Mutating an antibody Fv against a putative Se/S carrier protein-like domain

The target was a putative Se/S carrier protein-like domain-containing protein from Bacillota.

Target sequence: MTTCAVFRSRSQALSFASRLSASGVRVSVVPAPKEAGIGCGLCVKFSSRDYSKARTILSMYGYDSFRGFFG

Starting Fv, numbered sequentially along each chain: VH: EVQLQQSGAELVRPGALVKLSCKASGFTRTGSISHWVKQRPEQGLELIGWINTGFGVTIYDPKFQDKASITADTSSNTAYLQLSSLTSEDTAVYYCARDDGDSLLYWGQGTTLTVSS VL: DIKMTQSPSSMSASLGESVTITCKASRDIDYDLSWYQQKPWKSPKTLIYYTDNLKDGVPSRFSGSGSGQDYSLTISSLESDDTATYYCLQDDTAYDTFGSGTKLELK

This is the structural model for those sequences.
């Protein structure tokens, strides 16, 4: 199963992807799903097994364009 | 020094397929984004899409979703734009532009594509 | 999706004057706006990135400002070489969006 972390900001999405990848998580970046309702956002996809690592990174850094997890 | 060298002009027939290239040097970061930009004669600039190979992401403007395919070869530091089902509306200059993760774009010299009916 | 409204579409000005070109985004783009100069038959040239950072080699008579939805390019002490089309670009979101351009002619 995969989880999608959604960001409005392109630079924040790529920064989050970089940090999550550096922690050993395989990531990909795709357009945000329509159900997120933010239009032209990005989503960082990762395995749901790594949800706790993703939450940790979100809590350590200021990602004010983060809009939630989907999937 | 940052440089972007684009492939030469193309003259093609309608319905054809073309692949344009943009060879980069001087870019070092995984956050680097390569853009492809279209400019029809006497018209403005419009984004086709962009690629970042560090995270395996390619993003297209919706109006080009079914027209363009953007790829890259990291070993040769080259980005590609493939355009399919060409029509006269595809006659334009195509620019590549690339940053090094900092939104400071450097521009290629442009490639002129002419689709002759 | 972000709409960028650039104005004016064209203008004429005299040597030595100051001009201001504006771009308005349909939503807050958090300083993610850049300015480009394009002369006929040439590729665009970066002037300013991230609202107010002047690219090395660009004359200091070019300056940028703005926040939120509203951004401006100011060109002071106009020279004949400034005859060009100017574009803004937002890159806050997944798709970059260009303004429609401003043609500047010097007399």
């Amino acid at each position: 199963m995969t989880t999608c972390a959604v960001f409005r900001s392109r630079s924040q999405a790529l920064s989050f992807a970089s940090r999550l990848s550096a922690s050993g998580v395989r990531v990909s970046v795709v357009p945000a799903p329509k159900e997120a309702g933010i239009g032209c956002g990005l989503c960082v996809k990762f395995s749901s097994r790594d949800y706790s690592k993703a939450r940790t990174i979100l809590s350590m850094y200021g990602y004010d364009s983060f809009r939630g997890f989907f999937g | 020094e940052v440089q972007l060298q684009q492939s030469g002009a193309e003259l093609v027939r309608p319905g054809a397929l073309v692949k344009l290239s943009c060879k980069a040097s001087g870019f070092t970061r995984t956050g680097s984004i390569s853009h492809w930009v279209k400019q029809r004669p006497e018209q403005g600039l419009e984004l086709i899409g962009w690629i970042n190979t560090g995270f395996g992401v390619t993003i297209y403007d919706p109006k080009f979703q079914d027209k363009a395919s953007i790829t890259a070869d990291t070993s040769s530091n080259t980005a590609y734009l493939q355009l399919s089902s060409l029509t006269s509306e595809d006659t334009a200059v195509y620019y590549c532009a690339r940053d090094d993760g900092d939104s400071l774009l450097y521009w290629g010299q442009g490639t002129t594509l002419t689709v002759s009916s | 999706d972000i709409k960028m409204t650039q104005s004016p579409s064209s203008m004429s000005a005299s040597l030595g004057e100051s001009v201001t070109i504006t771009c308005k985004a349909s939503r807050d783009i958090d300083y993610d706006l850049s300015w480009y100069q394009q002369k006929p038959w040439k590729s665009p040239k970066t002037l300013i990135y991230y609202t107010d950072n002047l690219k090395d080699g660009v004359p200091s008579r070019f300056s940028g400002s703005g926040s939120g939805q509203d951004y401006s390019l100011t060109i002071s002490s106009l020279e004949s070489d400034d005859t060009a089309t100017y574009y803004c670009l937002q890159d806050d979101t997944a798709y970059d969006t260009f303004g429609s351009g401003t043609k500047l002619e010097l007399k």

Nothing was measured experimentally; all structures and effects on binding were computational predictions.

1. With serine in place of light Asp96, the predicted grip on the target neither tightened nor loosened. The aspartate's salt bridge with target Arg10 became a hydrogen bond, and heavy Phe55 lost contact with target Leu14. A neutral polar partner for the arginine apparently sufficed here. The starting design remained the best design so far.

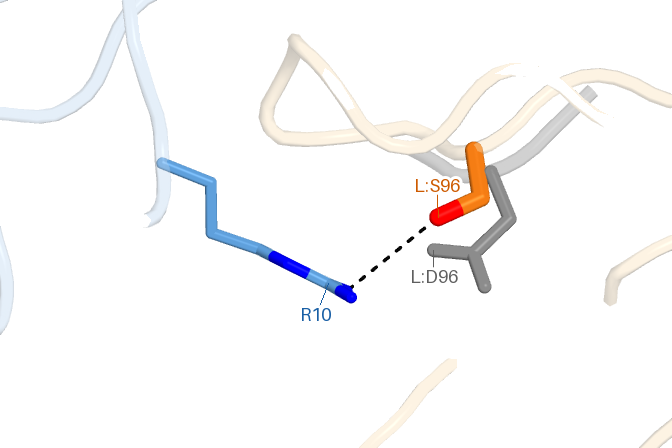
Serine in place of light Asp96 beside target Arg10, with the old side chain gray, the new one orange and target residues blue. Throughout, dashed lines are the polar contacts of just the one model drawn; the text counts only contacts that most of the models share.

2. According to the model, serine in place of light Thr93 likely had no effect on binding. Both residues lay against target Cys40, so threonine's extra methyl group seemed dispensable. Light Asp92 gained a contact with target Ser9, but the mutation was not kept.

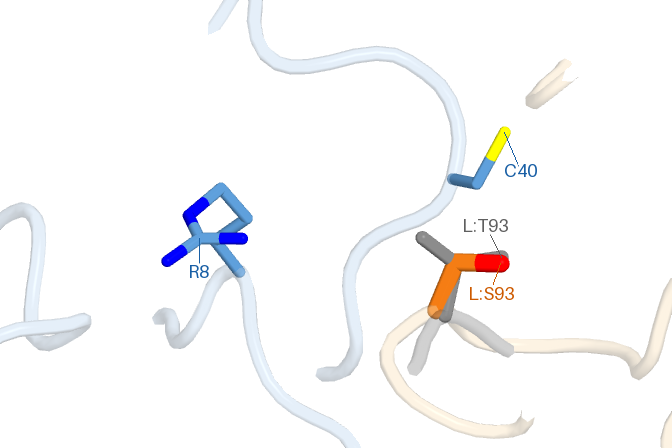
Serine in place of light Thr93, with target Arg8 and Cys40.

3. With serine in place of heavy Ile33, tyrosine in place of heavy Ile59 and glycine in place of light Asp28, predicted affinity held steady. Ser33 gave up isoleucine's packing on target Arg10 and only grazed Leu14, while Gly28 lost a backbone hydrogen bond to target Arg8. Tyr59 still covered target Pro31 and Leu42. New contacts, including a salt bridge from heavy Asp99 to Arg10, may have offset the losses. None of the mutations was retained.

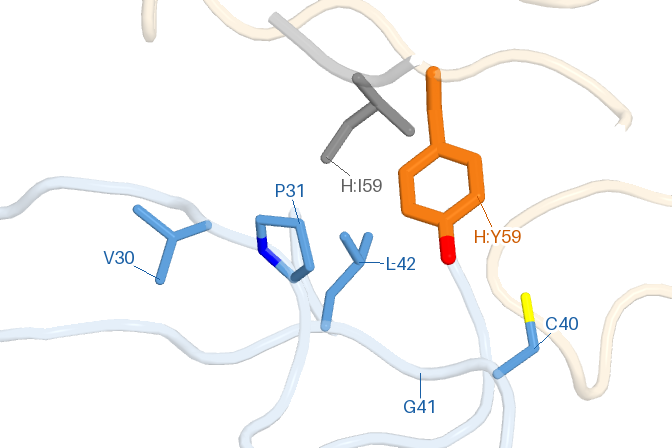
Tyrosine in place of heavy Ile59, with target Val30, Pro31, Cys40, Gly41 and Leu42.

4. With histidine in place of light Arg27, computed binding was essentially unchanged. The arginine had rested against target Arg8, despite their like charges, and hydrogen-bonded to the backbone of target Ile38. Histidine made no lasting contact, and heavy Ile33 and Phe55 left target Leu14. Relief of repulsion may have balanced these losses. Arg27 stayed.

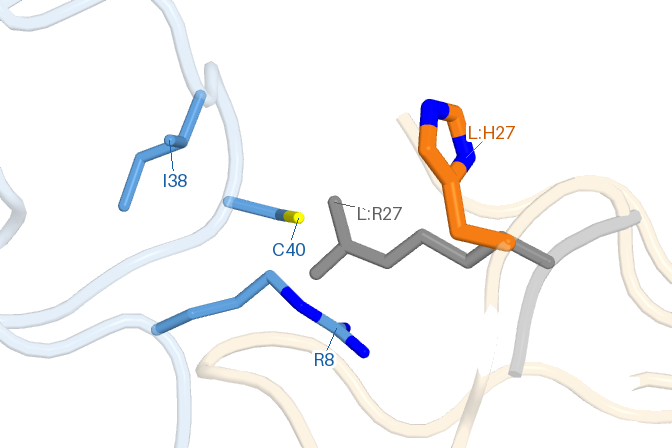
Histidine in place of light Arg27, with target Arg8, Ile38 and Cys40.

5. The modelled grip of the variant with phenylalanine in place of light Thr93 was no tighter or looser. The ring kept the contact with target Cys40 and also reached Arg8. Since both smaller and larger residues were tolerated, this position seemed permissive. The starting design was kept.

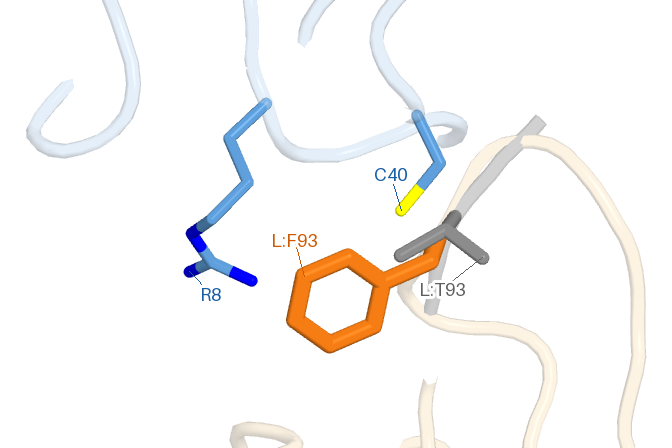
Phenylalanine in place of light Thr93, with target Arg8 and Cys40.

6. From what the model said, lysine in place of heavy Gly54 likely enhanced binding. In the second heavy-chain binding loop, CDR-H2, the glycine had made no stable target contact, and the lysine merely brushed target Ser18. So light a touch did not explain the gain, although replacing a flexible glycine might have steadied the loop. This became the best design so far.

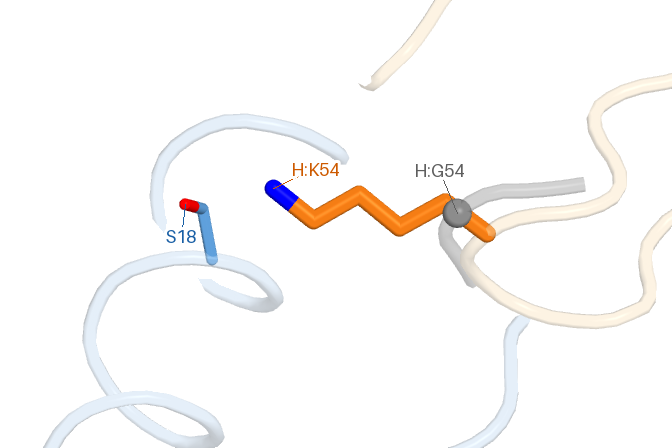
Lysine in place of heavy Gly54, with target Ser18.

7. With glutamate in place of heavy Phe55 and valine in place of heavy Ile59, predicted affinity fell sharply. In the best design so far, Phe55 lay across target Ala17, Ser18, Val27 and Val29, with a backbone hydrogen bond to Val29, while Ile59 covered target Pro31 and Leu42. The variant could not be placed reliably on the target. Putting a charge on a largely nonpolar patch was a plausible cause, but the shorter valine may have contributed. Both mutations were dropped.

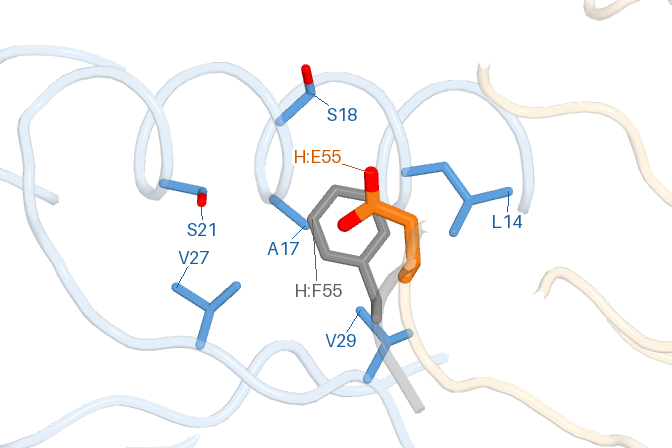
Glutamate in place of heavy Phe55, with target Leu14, Ala17, Ser18, Ser21, Val27 and Val29.

8. With leucine in place of heavy Ile33 and methionine in place of heavy Phe55, computed binding weakened greatly. Ile33 had packed against target Arg10 and Leu14, and Phe55 against the patch around Ala17. No dependable arrangement of the complex emerged, so new contacts could not be read. Both replacements were hydrophobic, suggesting that shape also mattered at one or both sites. Neither was kept.

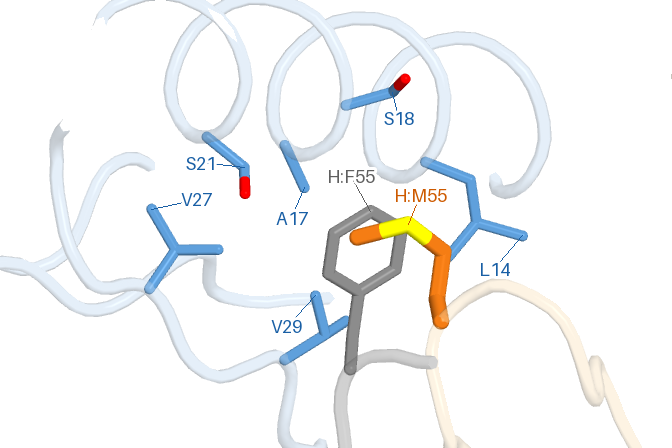
Methionine in place of heavy Phe55, with target Leu14, Ala17, Ser18, Ser21, Val27 and Val29.

9. With aspartate in place of light Ala94, the predicted grip loosened severely. This CDR-L3 alanine had touched target Leu42 and shared a backbone hydrogen bond with target Cys40. The single mutation left the binder's placement uncertain, probably because a larger, charged group suited neither the close backbone approach nor the nonpolar leucine. Alanine stayed.

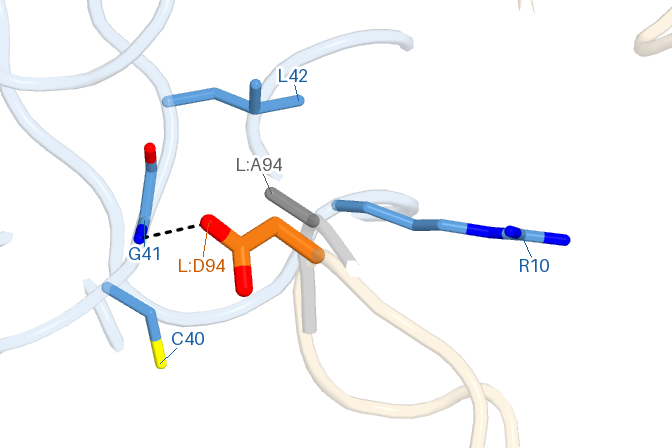
Aspartate in place of light Ala94, with target Arg10, Cys40, Gly41 and Leu42.

10. In the model, glutamine in place of heavy Val57, asparagine in place of light Asp91 and glycine in place of light Asp92 likely diminished binding greatly. Val57 had contacted target Val29, Asp91 had formed a salt bridge with target Arg10, and the backbone of Asp92 had bonded to that arginine's backbone. No trustworthy complex resulted. Lost charge pairing, added polarity or a floppier loop could each have been responsible, and all were discarded.

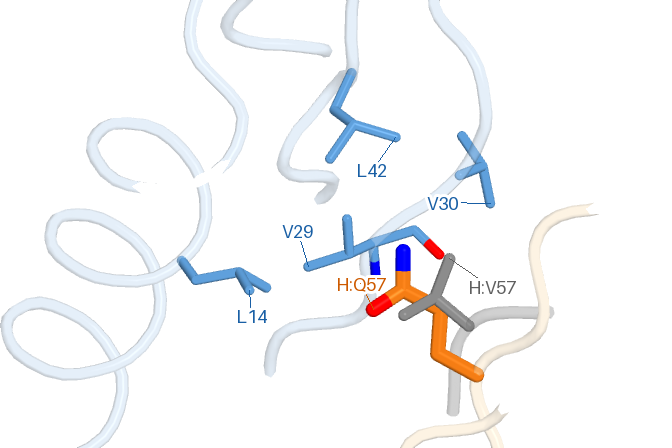
Glutamine in place of heavy Val57, overlaid on the earlier design's pose, with target Leu14, Val29, Val30 and Leu42.

11. With methionine in place of heavy Val57, glutamate in place of light Asp91 and tyrosine in place of light Asp92, predicted affinity dropped steeply. The former contacts with target Val29 and Arg10 gave way to an uncertain placement. Glutamate preserved the charge at 91, so its extra length, or the added bulk at either other site, may have disturbed the fit. The best design so far was unchanged.

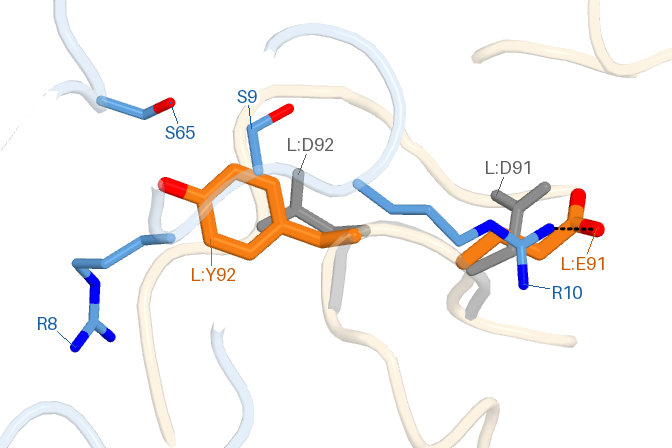
Tyrosine in place of light Asp92 and glutamate in place of light Asp91, with target Arg8, Ser9, Arg10 and Ser65.

12. With isoleucine in place of light Tyr95 and tryptophan in place of light Asp96, modelled binding became much weaker. Tyr95 had rested on target Cys40 and Asp96 had paired with target Arg10; the variant had no convincing position on the target. Because design 1 tolerated losing the charge at 96, tryptophan's bulk or the missing tyrosine ring was the likelier cause. Neither mutation was retained.

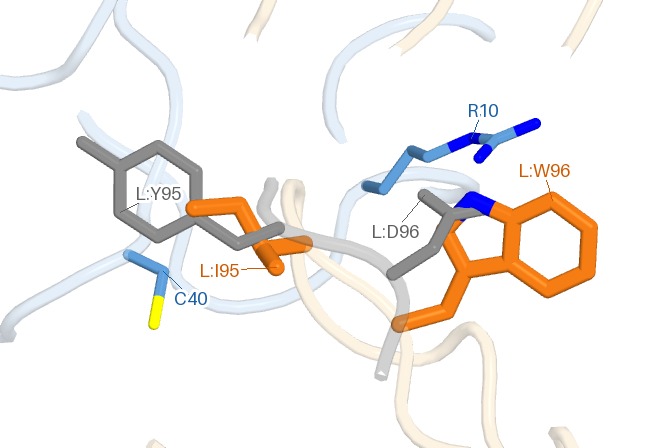
Isoleucine in place of light Tyr95 and tryptophan in place of light Asp96, with target Arg10 and Cys40.

13. With glutamate in place of light Asp32 and tyrosine in place of light Asp92, the predicted grip tightened greatly. In CDR-L1, Asp32 had scarcely reached target Ser11, whereas the longer glutamate hydrogen-bonded to it. Tyr92 kept the backbone bond to target Arg10 and laid its ring against Arg8 and Ser9, and light Ala94 gained a backbone hydrogen bond to Arg10. Either mutation could have supplied the gain, but Tyr92's presence here cast suspicion on its companions in design 11. This became the best design so far.

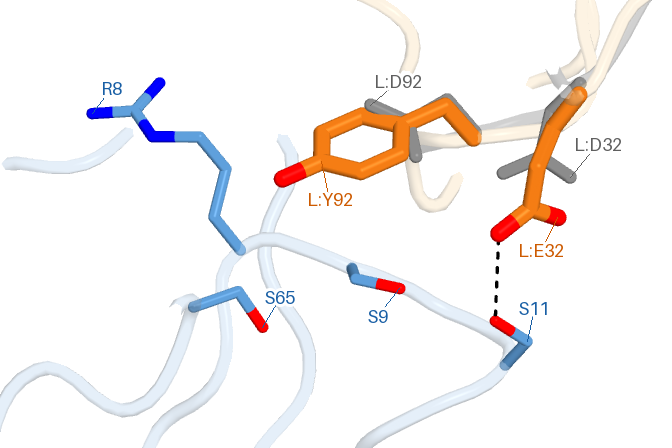
Tyrosine in place of light Asp92 and glutamate in place of light Asp32, with target Arg8, Ser9, Ser11 and Ser65.

14. By the model's account, phenylalanine in place of heavy Val57, aspartate in place of light Tyr92 and tyrosine in place of light Ala94 likely reduced binding severely. No reliable complex was obtained. The reversion removed the ring that had covered target Arg8 and Ser9. Large rings also replaced Val57, beside target Val29, and Ala94, which had nestled against target Cys40, Gly41 and Leu42. Crowding at 94 would agree with design 9, though it was not isolated here. All were dropped.

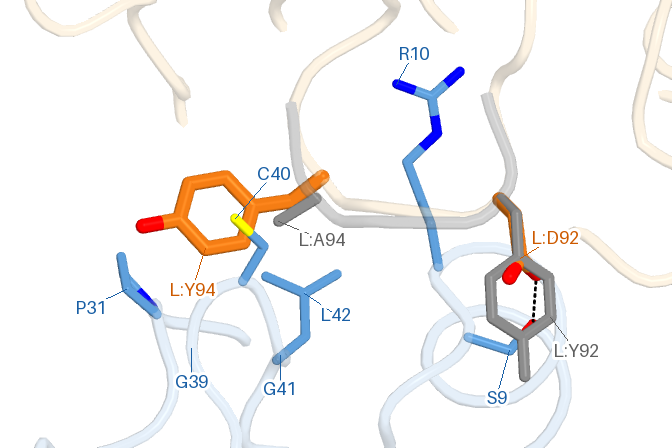
Tyrosine in place of light Ala94 and aspartate in place of light Tyr92, with target Ser9, Arg10, Pro31, Gly39, Cys40, Gly41 and Leu42.

15. With valine in place of heavy Ile33, tyrosine in place of heavy Phe55 and tryptophan in place of light Tyr92, computed affinity fell a long way. Val33 kept target Arg10 but lost Leu14. Tyr55 reached Leu14 and hydrogen-bonded to the backbone of target Ser18, but lost the backbone bond to Val29. Trp92 reproduced tyrosine's contacts. Although heavy His35 gained a hydrogen bond to Arg10, light Asp91 lost its salt bridge and light Ala94 its bond to that residue, which may have been the greater cost. The mutations were not kept.

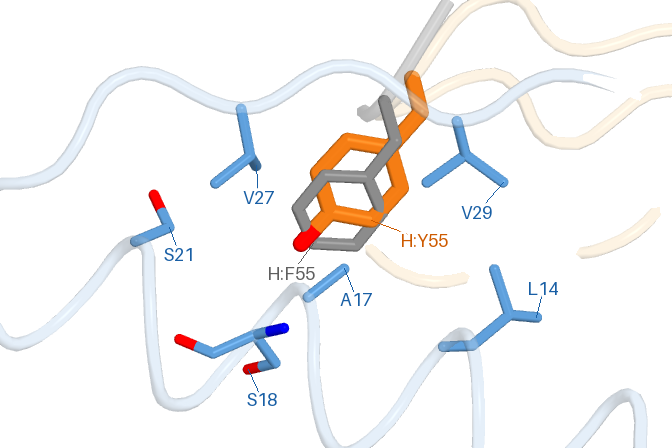
Tyrosine in place of heavy Phe55, with target Leu14, Ala17, Ser18, Ser21, Val27 and Val29.

16. With phenylalanine in place of heavy Asn52, leucine in place of heavy Phe55 and serine in place of light Asp96, predicted binding improved greatly. Asn52 had made no persistent contact, whereas Phe52 packed against target Leu14, as heavy Trp50 now did too. Leu55 retained only target Ala17, and Ser96 hardly touched Arg10, which gained a hydrogen bond from heavy His35. Heavy Ile59 also reached target Val30. Better burial of Leu14 plausibly outweighed the lost contacts, although no mutation could be credited alone. All were carried forward.

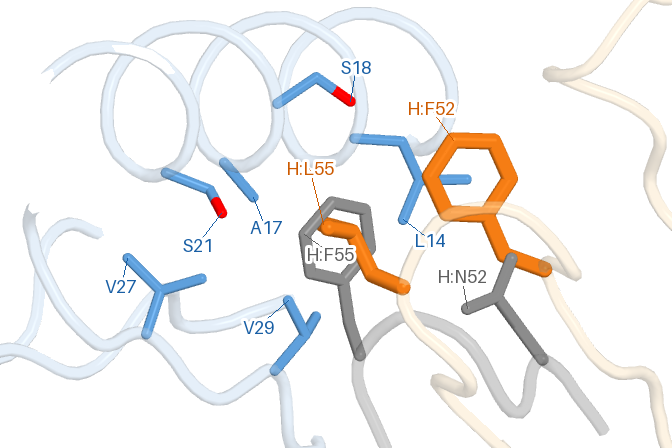
Leucine in place of heavy Phe55 and phenylalanine in place of heavy Asn52, with target Leu14, Ala17, Ser18, Ser21, Val27 and Val29.

Design 16 was the best overall, with a confidently modelled interface and far stronger predicted binding than the start. It carried heavy Phe52, Lys54 and Leu55, and light Glu32, Tyr92 and Ser96.

Final sequence: VH: EVQLQQSGAELVRPGALVKLSCKASGFTRTGSISHWVKQRPEQGLELIGWIFTKLGVTIYDPKFQDKASITADTSSNTAYLQLSSLTSEDTAVYYCARDDGDSLLYWGQGTTLTVSS VL: DIKMTQSPSSMSASLGESVTITCKASRDIDYELSWYQQKPWKSPKTLIYYTDNLKDGVPSRFSGSGSGQDYSLTISSLESDDTATYYCLQDYTAYSTFGSGTKLELK

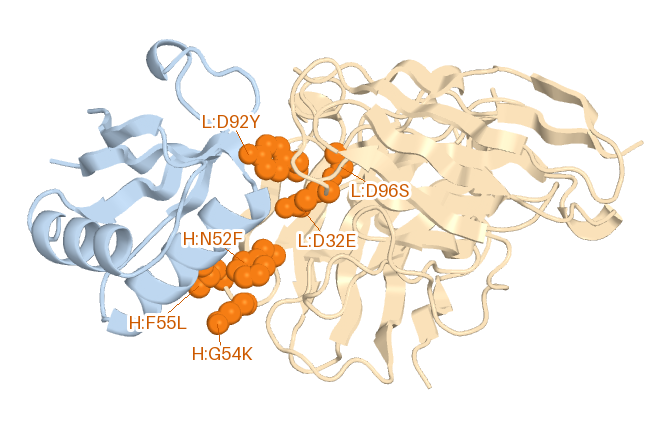
The whole final complex, with the target pale blue, the binder pale orange and side chains differing from the start as orange spheres.

The predictions favored a binder that surrounded target Arg10, with a salt bridge from light Asp91, a hydrogen bond from heavy His35, packing from heavy Ile33 and Trp50, and a backbone bond from light residue 92. Beside it, they favored a pairing of tyrosine at light 92, over target Arg8 and Ser9, with glutamate at light 32, long enough to reach Ser11. The target's nonpolar surface suited hydrophobic heavy-chain residues: Phe52 on Leu14, Leu55 on Ala17, Val57 on Val29, and Ile59 on Val30, Pro31 and Leu42. Lysine was preferred to glycine at heavy 54, for unclear reasons, while light 27 and 93 allowed variation and light 96 needed no charge.

The clearest thing to avoid was aspartate, and probably bulk generally, at light 94, where alanine fitted closely against target Cys40 and Leu42. Replacing light Asp91, light Tyr95 or heavy Val57, or putting a charge at heavy 55, also accompanied large predicted losses, though only in combination with other mutations.